# Minibinder mutations against a Lactobacillaceae universal stress protein

Target, universal stress protein: MPSRYTNILVPVDSSDAAQAAFTEAVNIAQRHQANLTALYVVDDSAYHTPALDPVLSELLDAEAAHAKDAMRQRQQFVATTSAPNLKTEISYGIPKHTIEDYAKQHPEIDLIVLGATGTNSPHRVAVGSTTSYVVDHAPCNVIVIR

Starting minibinder: MSEERRRVLRAVEAARAIARGLPGRRIEDLSEEEAEEVVEALEEVAANGMDAGAFRRILEEEFPDEEERREVRRLLLQILALWAARR

Here is the predicted structure of the unmutated complex.
Amino acid sequence: MPSRYTNILVPVDSSDAAQAAFTEAVNIAQRHQANLTALYVVDDSAYHTPALDPVLSELLDAEAAHAKDAMRQRQQFVATTSAPNLKTEISYGIPKHTIEDYAKQHPEIDLIVLGATGTNSPHRVAVGSTTSYVVDHAPCNVIVIR
Amino acid sequence: MSEERRRVLRAVEAARAIARGLPGRRIEDLSEEEAEEVVEALEEVAANGMDAGAFRRILEEEFPDEEERREVRRLLLQILALWAARR
């Protein structure tokens, strides 16, 4: 029996897999009239490496600026649909831990929609380490979009 | 042309060589030697007085296509993040 979802989390980055997951999350939000939150995590794992400070500062600033533009575009897209307005969040941290923590701190979230990140080898498909981690640790249902 | 530009391009090419070798493996499976090559190149960029604005401008000049430039930056950040996580 299909359950009614009320609050959906869709972690995103700039990959095609994340975009496919986002599109499906919007479809689910429309069908369930669920609130949808897109979470963009800027990976700042190297932040405490002083020798790299000026290069790292630019890379992180540019990634955050891109994230803002990408989220604005996603909000515009959702506004053309019957889904509720998209909530967007940009955070810094280790992506897999940040997603897990966000879901645990927002217990109203009852679905996480993820893209599979993998290589297109003729003989193999790998699920990304962030997706694998979130599937193993999430406090709610997870859907992985191929 | 300039030594600053050459250092940036060396770091980018090292990272792109890694990306070209990724089909069939995950980026988190890159070797310590692969990651270190990129990190050392970026440390050399930073050690020679490069500020964030200058780094940005070189990338804009060398990679005028916005999509390509963003992928270059994302790749560099990804490798740095993986390298840092292993320390």
């Amino acid at each position: 029996m299909p359950s009614r979802y009320t609050n959906i989390l869709v972690p995103v980055d700039s990959s095609d897999a994340a975009q496919a997951a986002f599109t499906e999350a919007v479809n689910i939000a429309q069908r369930h009239q669920a609130n949808l939150t897109a979470l963009y995590v800027v990976d700042d794992s190297a932040y405490h490496t002083p020798a790299l400070d000026p290069v790292l500062s630019e890379l992180l600033d540019a990634e955050a600026a891109h994230a803002k533009d990408a989220m604005r575009q996603r909000q515009q897209f959702v506004a053309t649909t019957s889904a509720p307005n998209l909530k967007t969040e940009i955070s810094y941290g280790i992506p897999k831990h940040t997603i897990e923590d966000y879901a645990k701190q927002h217990p109203e979230i009852d679905l996480i929609v993820l893209g599979a990140t993998g290589t297109n080898s003729p003989h193999r498909v790998a699920v990304g380490s962030t997706t694998s981690y979130v599937v193993d640790h999430a406090p709610c249902n997870v859907i992985v979009i191929r | 042309m300039s030594e600053e530009r050459r250092r940036v391009l060396r770091a980018v090419e090292a990272a792109r060589a890694i990306a070209r070798g990724l089909p069939g493996r995950r980026i988190e499976d890159l070797s310590e030697e692969e990651a270190e090559e990129v990190v050392e190149a970026l440390e050399e960029v930073a050690a020679n007085g490069m500020d964030a604005g200058a780094f940005r401008r070189i990338l804009e000049e060398e990679f005028p296509d916005e999509e390509e430039r963003r992928e270059v930056r994302r790749l560099l950040l990804q490798i740095l993040a993986l390298w840092a996580a292993r320390r």

All structures and binding effects below are model predictions, not experimental findings.

## Helix 4 and the target's D43 and L59

Step 1. F55A/E71S/L77M is predicted to make the binder hold the target far less tightly. On binder helix 3, F55 packs against target V55, E58 and L59, which alanine cannot reach. On helix 4, M77 keeps target L59 and E63 but loses L60, while position 71 makes no stable contact either way. Lost hydrophobic packing is a plausible cause, and the starting design remains the current lead.

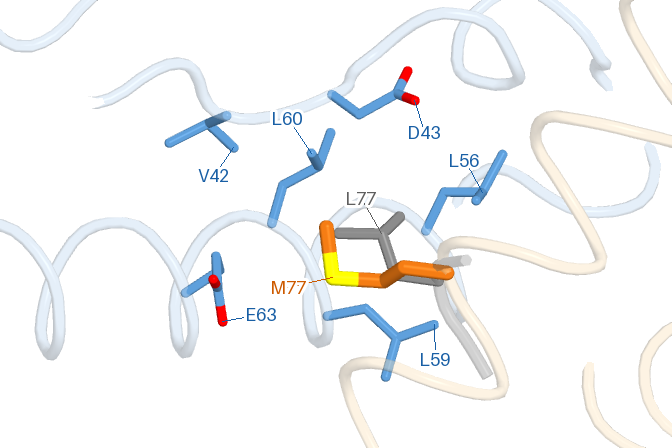
L77M near target L59, L60 and E63, with the old side chain gray, the new one orange and target residues blue. These views use one predicted model apiece and draw its polar contacts as dashes; a bond that most other predictions lack is treated as absent in the text.

Step 2. E43V/A81R is a predicted gain for binding. On binder helix 2, V43 keeps the contact with target L52 and replaces a charge with a nonpolar group, which may suit that leucine. R81 still packs against target D43, adding a hydrogen bond to its backbone and a salt bridge to E63. Either mutation could be responsible, and both enter the current lead.

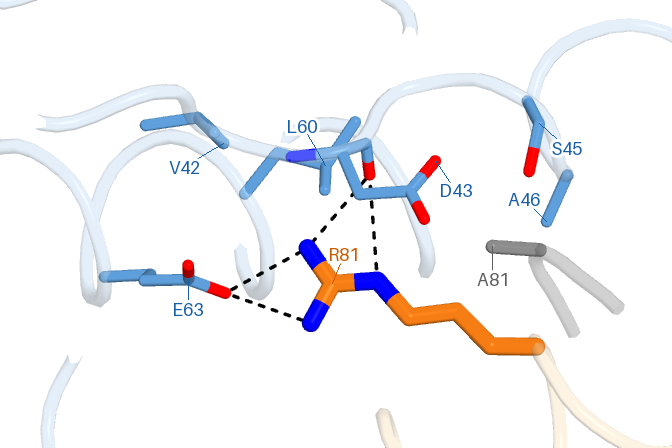
A81R near target D43 and E63.

Step 3. For R26W/L80I/R81E, the computed change in binding is a large decrease. E81 loses the hydrogen bond and salt bridge and brings a negative charge close to target D43, suggesting repulsion. W26 shifts the binder's loop contact from target P122 and H123 to H123 and R124. Firmer packing of I80 against target L52 and L56 does not compensate.

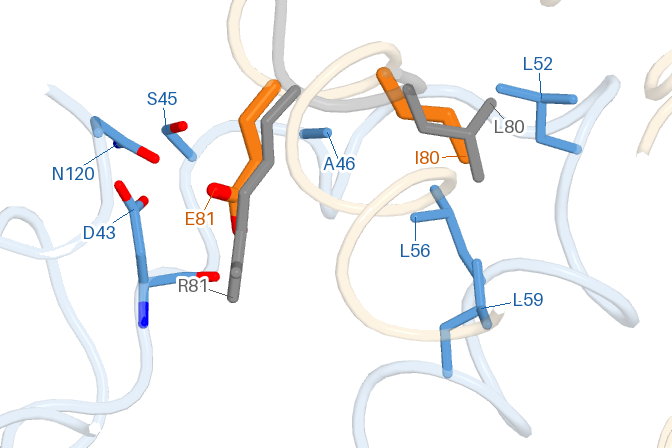
R81E and L80I near target D43, L52 and L56.

## The loop at 26–28 and helix 4

Step 4. With E28V/R70L/L76P, predicted affinity drops sharply. The variant cannot be placed reliably on the target, so its contacts are unknown. In the current lead, E28 grazes target N120, R70 meets H66 and L76 meets L59. Proline may disrupt helix 4, although its effect is not isolated.

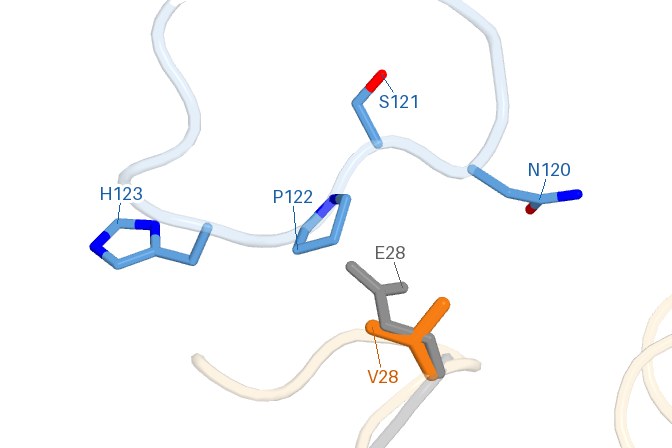
E28V, with the variant overlaid on the earlier design's pose, near target N120 to H123.

Step 5. For R26K/L76M/R81P, the model expects binding to fall steeply. Again, the binding mode is unresolved. K26 keeps its charge and M76 stays hydrophobic, but P81 removes the side chain reaching target D43 and E63 and may distort helix 4.

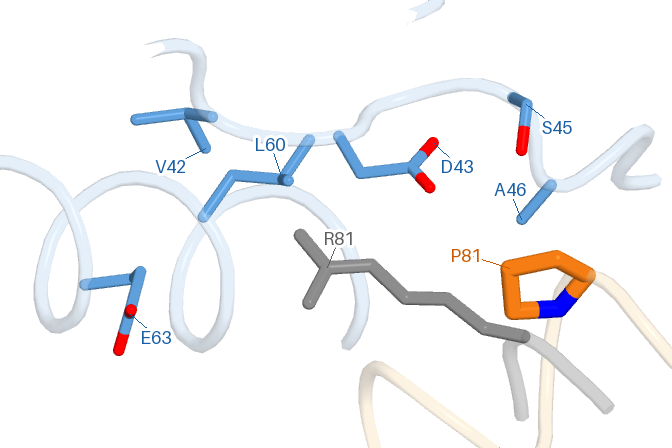
R81P near target D43 and E63.

Step 6. Against the current lead, R26N/R81H likely loses on predicted binding. H81 keeps the backbone hydrogen bond to target D43 and touches A46, but lacks the E63 salt bridge. The shorter N26 leaves target P122 and H123 and only brushes A126. Either loss may contribute.

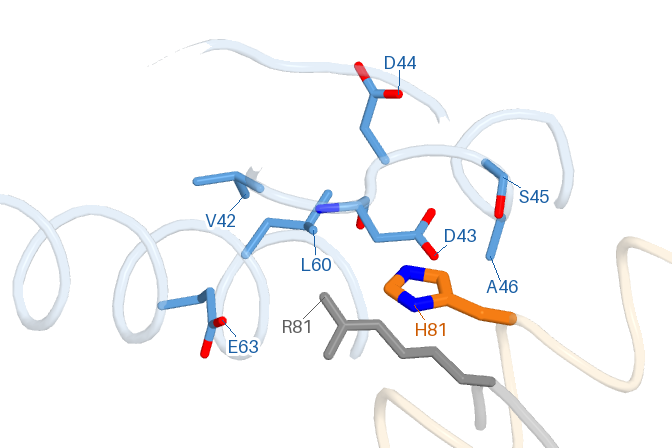
R81H near target D43, A46 and E63.

Step 7. R26S/L42H/R81Q is predicted to loosen binding considerably. S26 has no lasting target contact, and Q81 retains the D43 contacts without the E63 salt bridge. H42 still meets target V55, but a polar ring probably suits valine less well than leucine does.

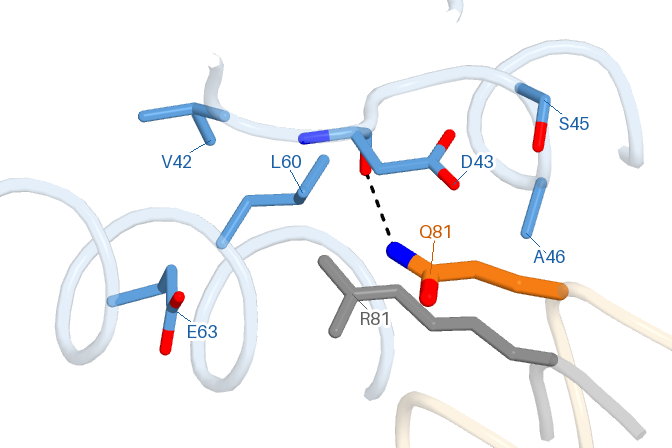
R81Q near target D43 and E63.

## The target's A51–L59 stretch

Step 8. A46N/R56Y is a large predicted loss for binding. On binder helix 2, A46 touches only target P54, whereas N46 also packs against A51, L52 and V55 and hydrogen-bonds to the A51 and L52 backbone. However, binder L42 loses target V55, and Y56 hardly reaches E58, where arginine offered a complementary charge. The larger residue at 46 may crowd its site.

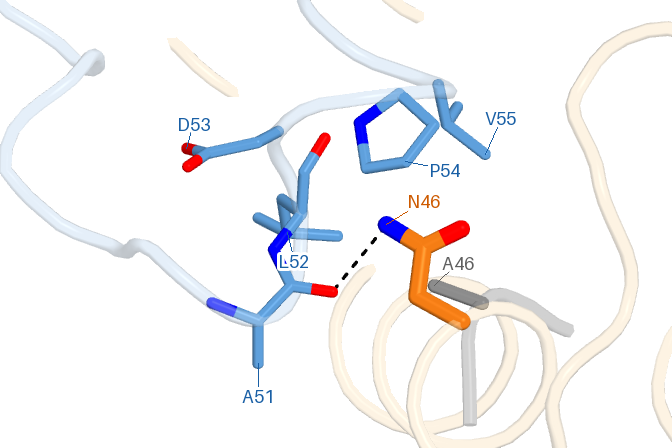
A46N near target A51, L52, P54 and V55.

Step 9. For F55Y/R73E, the computed binding change is strongly negative. Y55 keeps phenylalanine's contacts with target V55, E58 and L59. On helix 4, E73 retains target L59 but loses A62. Reversing this charge near target E58 and E63 may be unfavorable, though a cost from the tyrosine hydroxyl cannot be excluded.

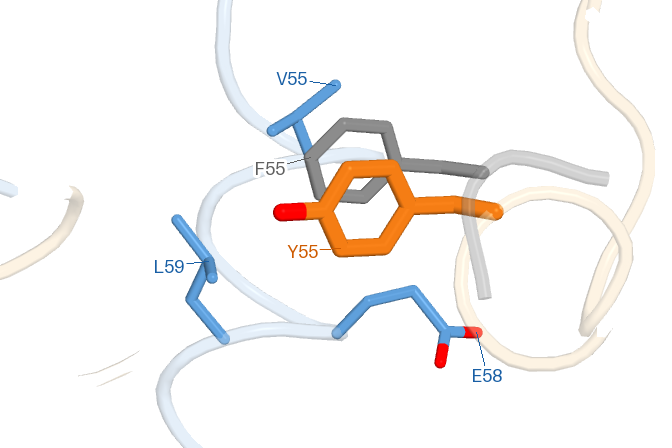
F55Y near target V55, E58 and L59.

Step 10. With I27T/A46L, modelled affinity declines markedly. T27 gives up a faint contact with target N120, and L46 exchanges P54 for A51, L52 and V55. Binder W83 loses target T49, and, as with N46, L42 loses V55. That recurrence suggests limited room at position 46.

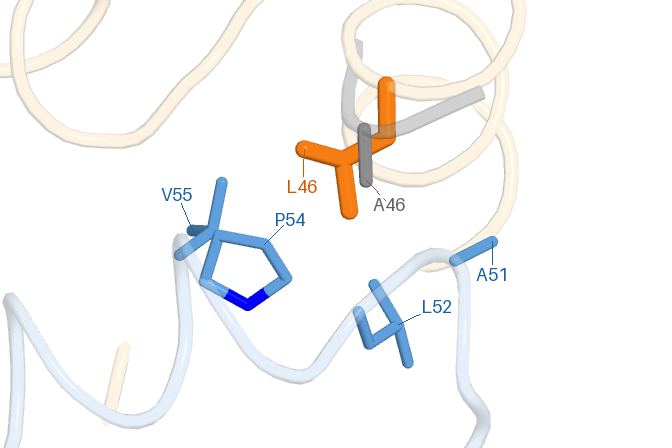
A46L near target A51, L52, P54 and V55.

Step 11. For A52M/L77I, the model expects much weaker binding. On helix 3, M52 extends from target P54 to V55 and E58, while I77 keeps L59 but trades L60 and E63 for L56. The binder shifts, and R81 loses its salt bridge to target E63. Added bulk at 52 or altered branching at 77 could spoil the fit.

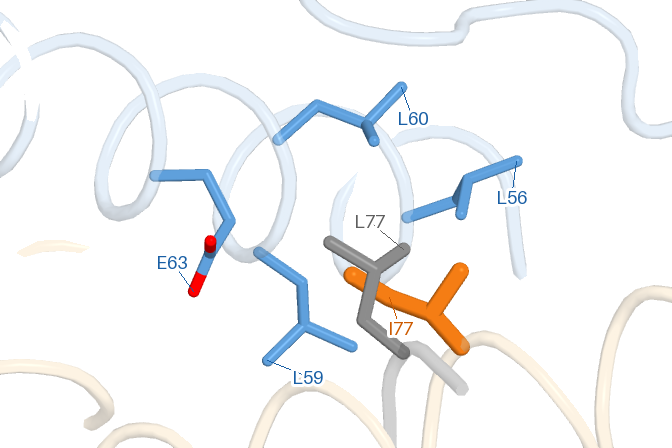
L77I near target L56, L59, L60 and E63.

## The target's E58–H66 stretch and flanking loops

Step 12. Against the current lead, L42F/R73W likely loses heavily on predicted binding. No dependable complex emerges. Large rings may not fit where binder L42 meets target V55 and R73 lies across L59 and A62.

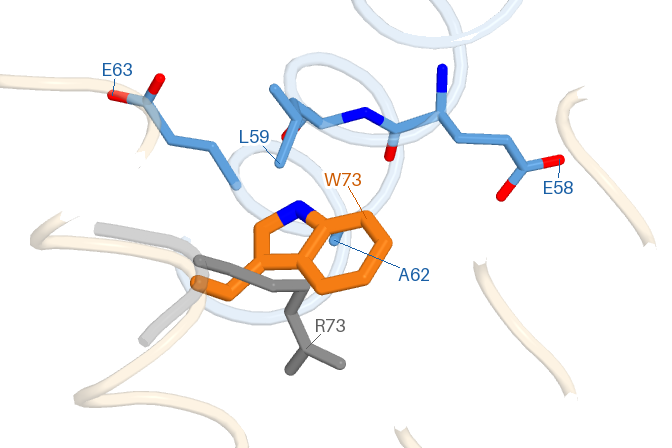
R73W near target E58, L59, A62 and E63.

Step 13. V43I/L77Y/R81H is predicted to give a much looser complex. I43 keeps target L52, and H81 hydrogen-bonds to D43 but forfeits the E63 salt bridge. Y77 gains a hydrogen bond to the target D43 backbone yet loses L60, as M77 and I77 did. Leucine's shape may therefore matter here.

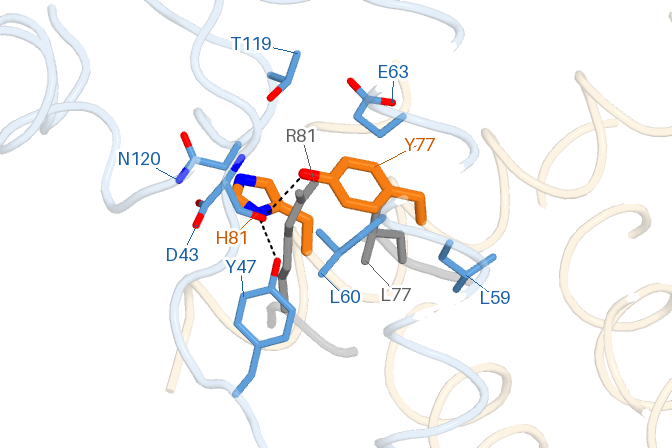
R81H and L77Y near target D43, L59, L60 and E63.

Step 14. I27L/R70D/R81A is a predicted gain for binding. L27 loses the faint contact with target N120, D70 leaves H66, and A81 merely packs against D43, so the mutated sites do not explain the result. Elsewhere, binder E28 hydrogen-bonds to target S129, V43 reaches A51 and R73 forms a salt bridge with E58. All three mutations enter the current lead, showing that arginine at 81 is dispensable in this combination.

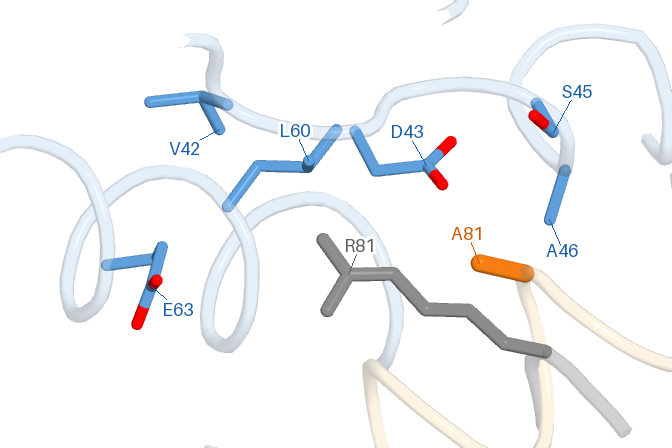
R81A near target D43 and E63.

Step 15. For D51E/D70N, the computed change in binding is a decrease. N70 gains packing and a hydrogen bond with target H66, while the light contact of binder loop residue 51 moves from P54 to E58. Binder E28 loses its hydrogen bond to target S129, A52 loses P54 and R56 loses E58. These losses may outweigh the new contacts.

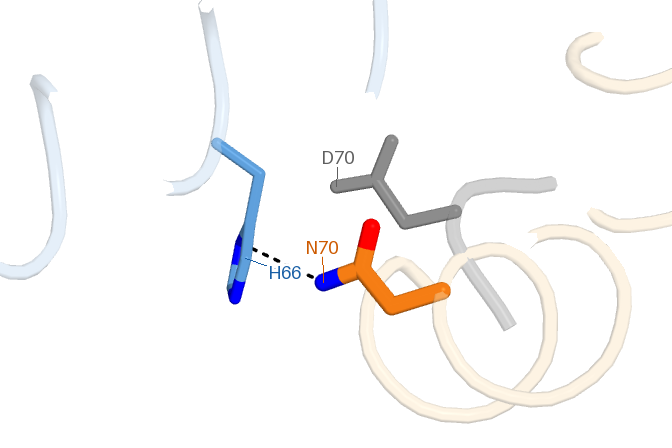
D70N near target H66.

Step 16. With R26F/V45H/A52G, predicted affinity falls substantially. F26 touches target S121 in place of arginine's hydrogen bond to T117 and packing against A126. H45 loses a marginal contact with target V55, and G52 only skims P54 and E58 and may destabilize helix 3. Binder R73 and R74 also release target E58 and S14.

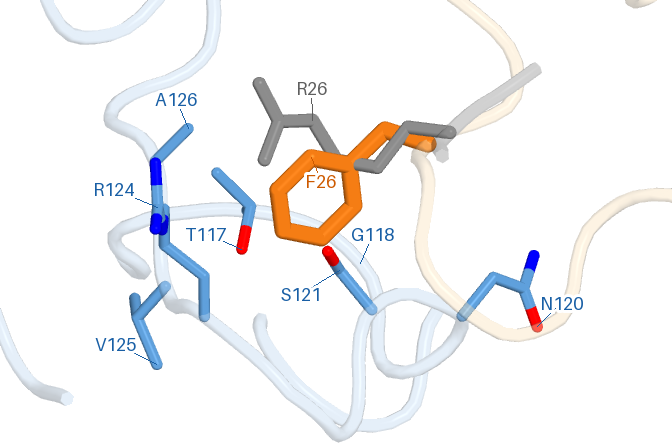
R26F near target T117, S121 and A126.

## The complete interface

The best design comes from step 14. It carries I27L/E43V/R70D relative to the start and has a confidently predicted interface and better predicted binding.

Final minibinder: MSEERRRVLRAVEAARAIARGLPGRRLEDLSEEEAEEVVEALVEVAANGMDAGAFRRILEEEFPDEEERDEVRRLLLQILALWAARR

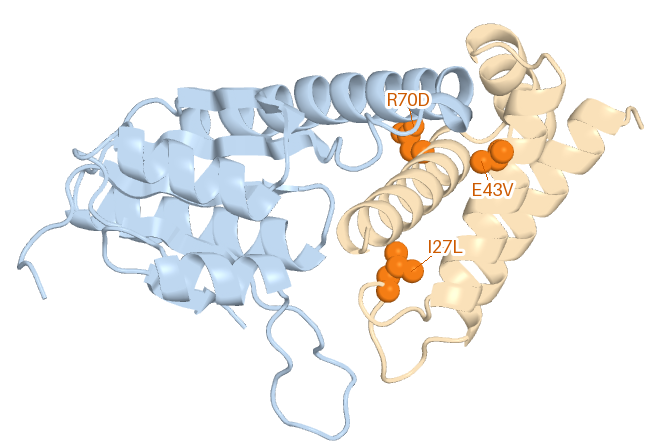
The final complex, with the target pale blue, the binder pale orange and side chains that differ from the start as orange spheres.

The predictions favor a hydrophobic center covering target A51–L60, though every step combines mutations and single-position preferences remain inferences. Binder L42 and V43 meet target V55 and A51/L52, aromatic F55 spans V55, E58 and L59, L76 meets L59, and L77 reaches L59, L60 and E63. Small alanines at binder positions 46 and 52 suit target P54.

Around this center, the favored design places R56 and R73 by target E58, and uses hydrogen bonds from R26 to T117, E28 to S129 and R74 to S14. Binder A81, W83 and A84 pack against target D43, T49 and S45/A46. Position 81 accommodates alanine or arginine, and contact with target H66 appears unnecessary.

The predictions disfavor designs with acidic residues at binder positions 73 or 81, proline in helix 4, added bulk at 42, 46 or 52, or replacements for R26, F55 and L77. New hydrogen bonds do not guarantee better predicted binding when existing packing is lost.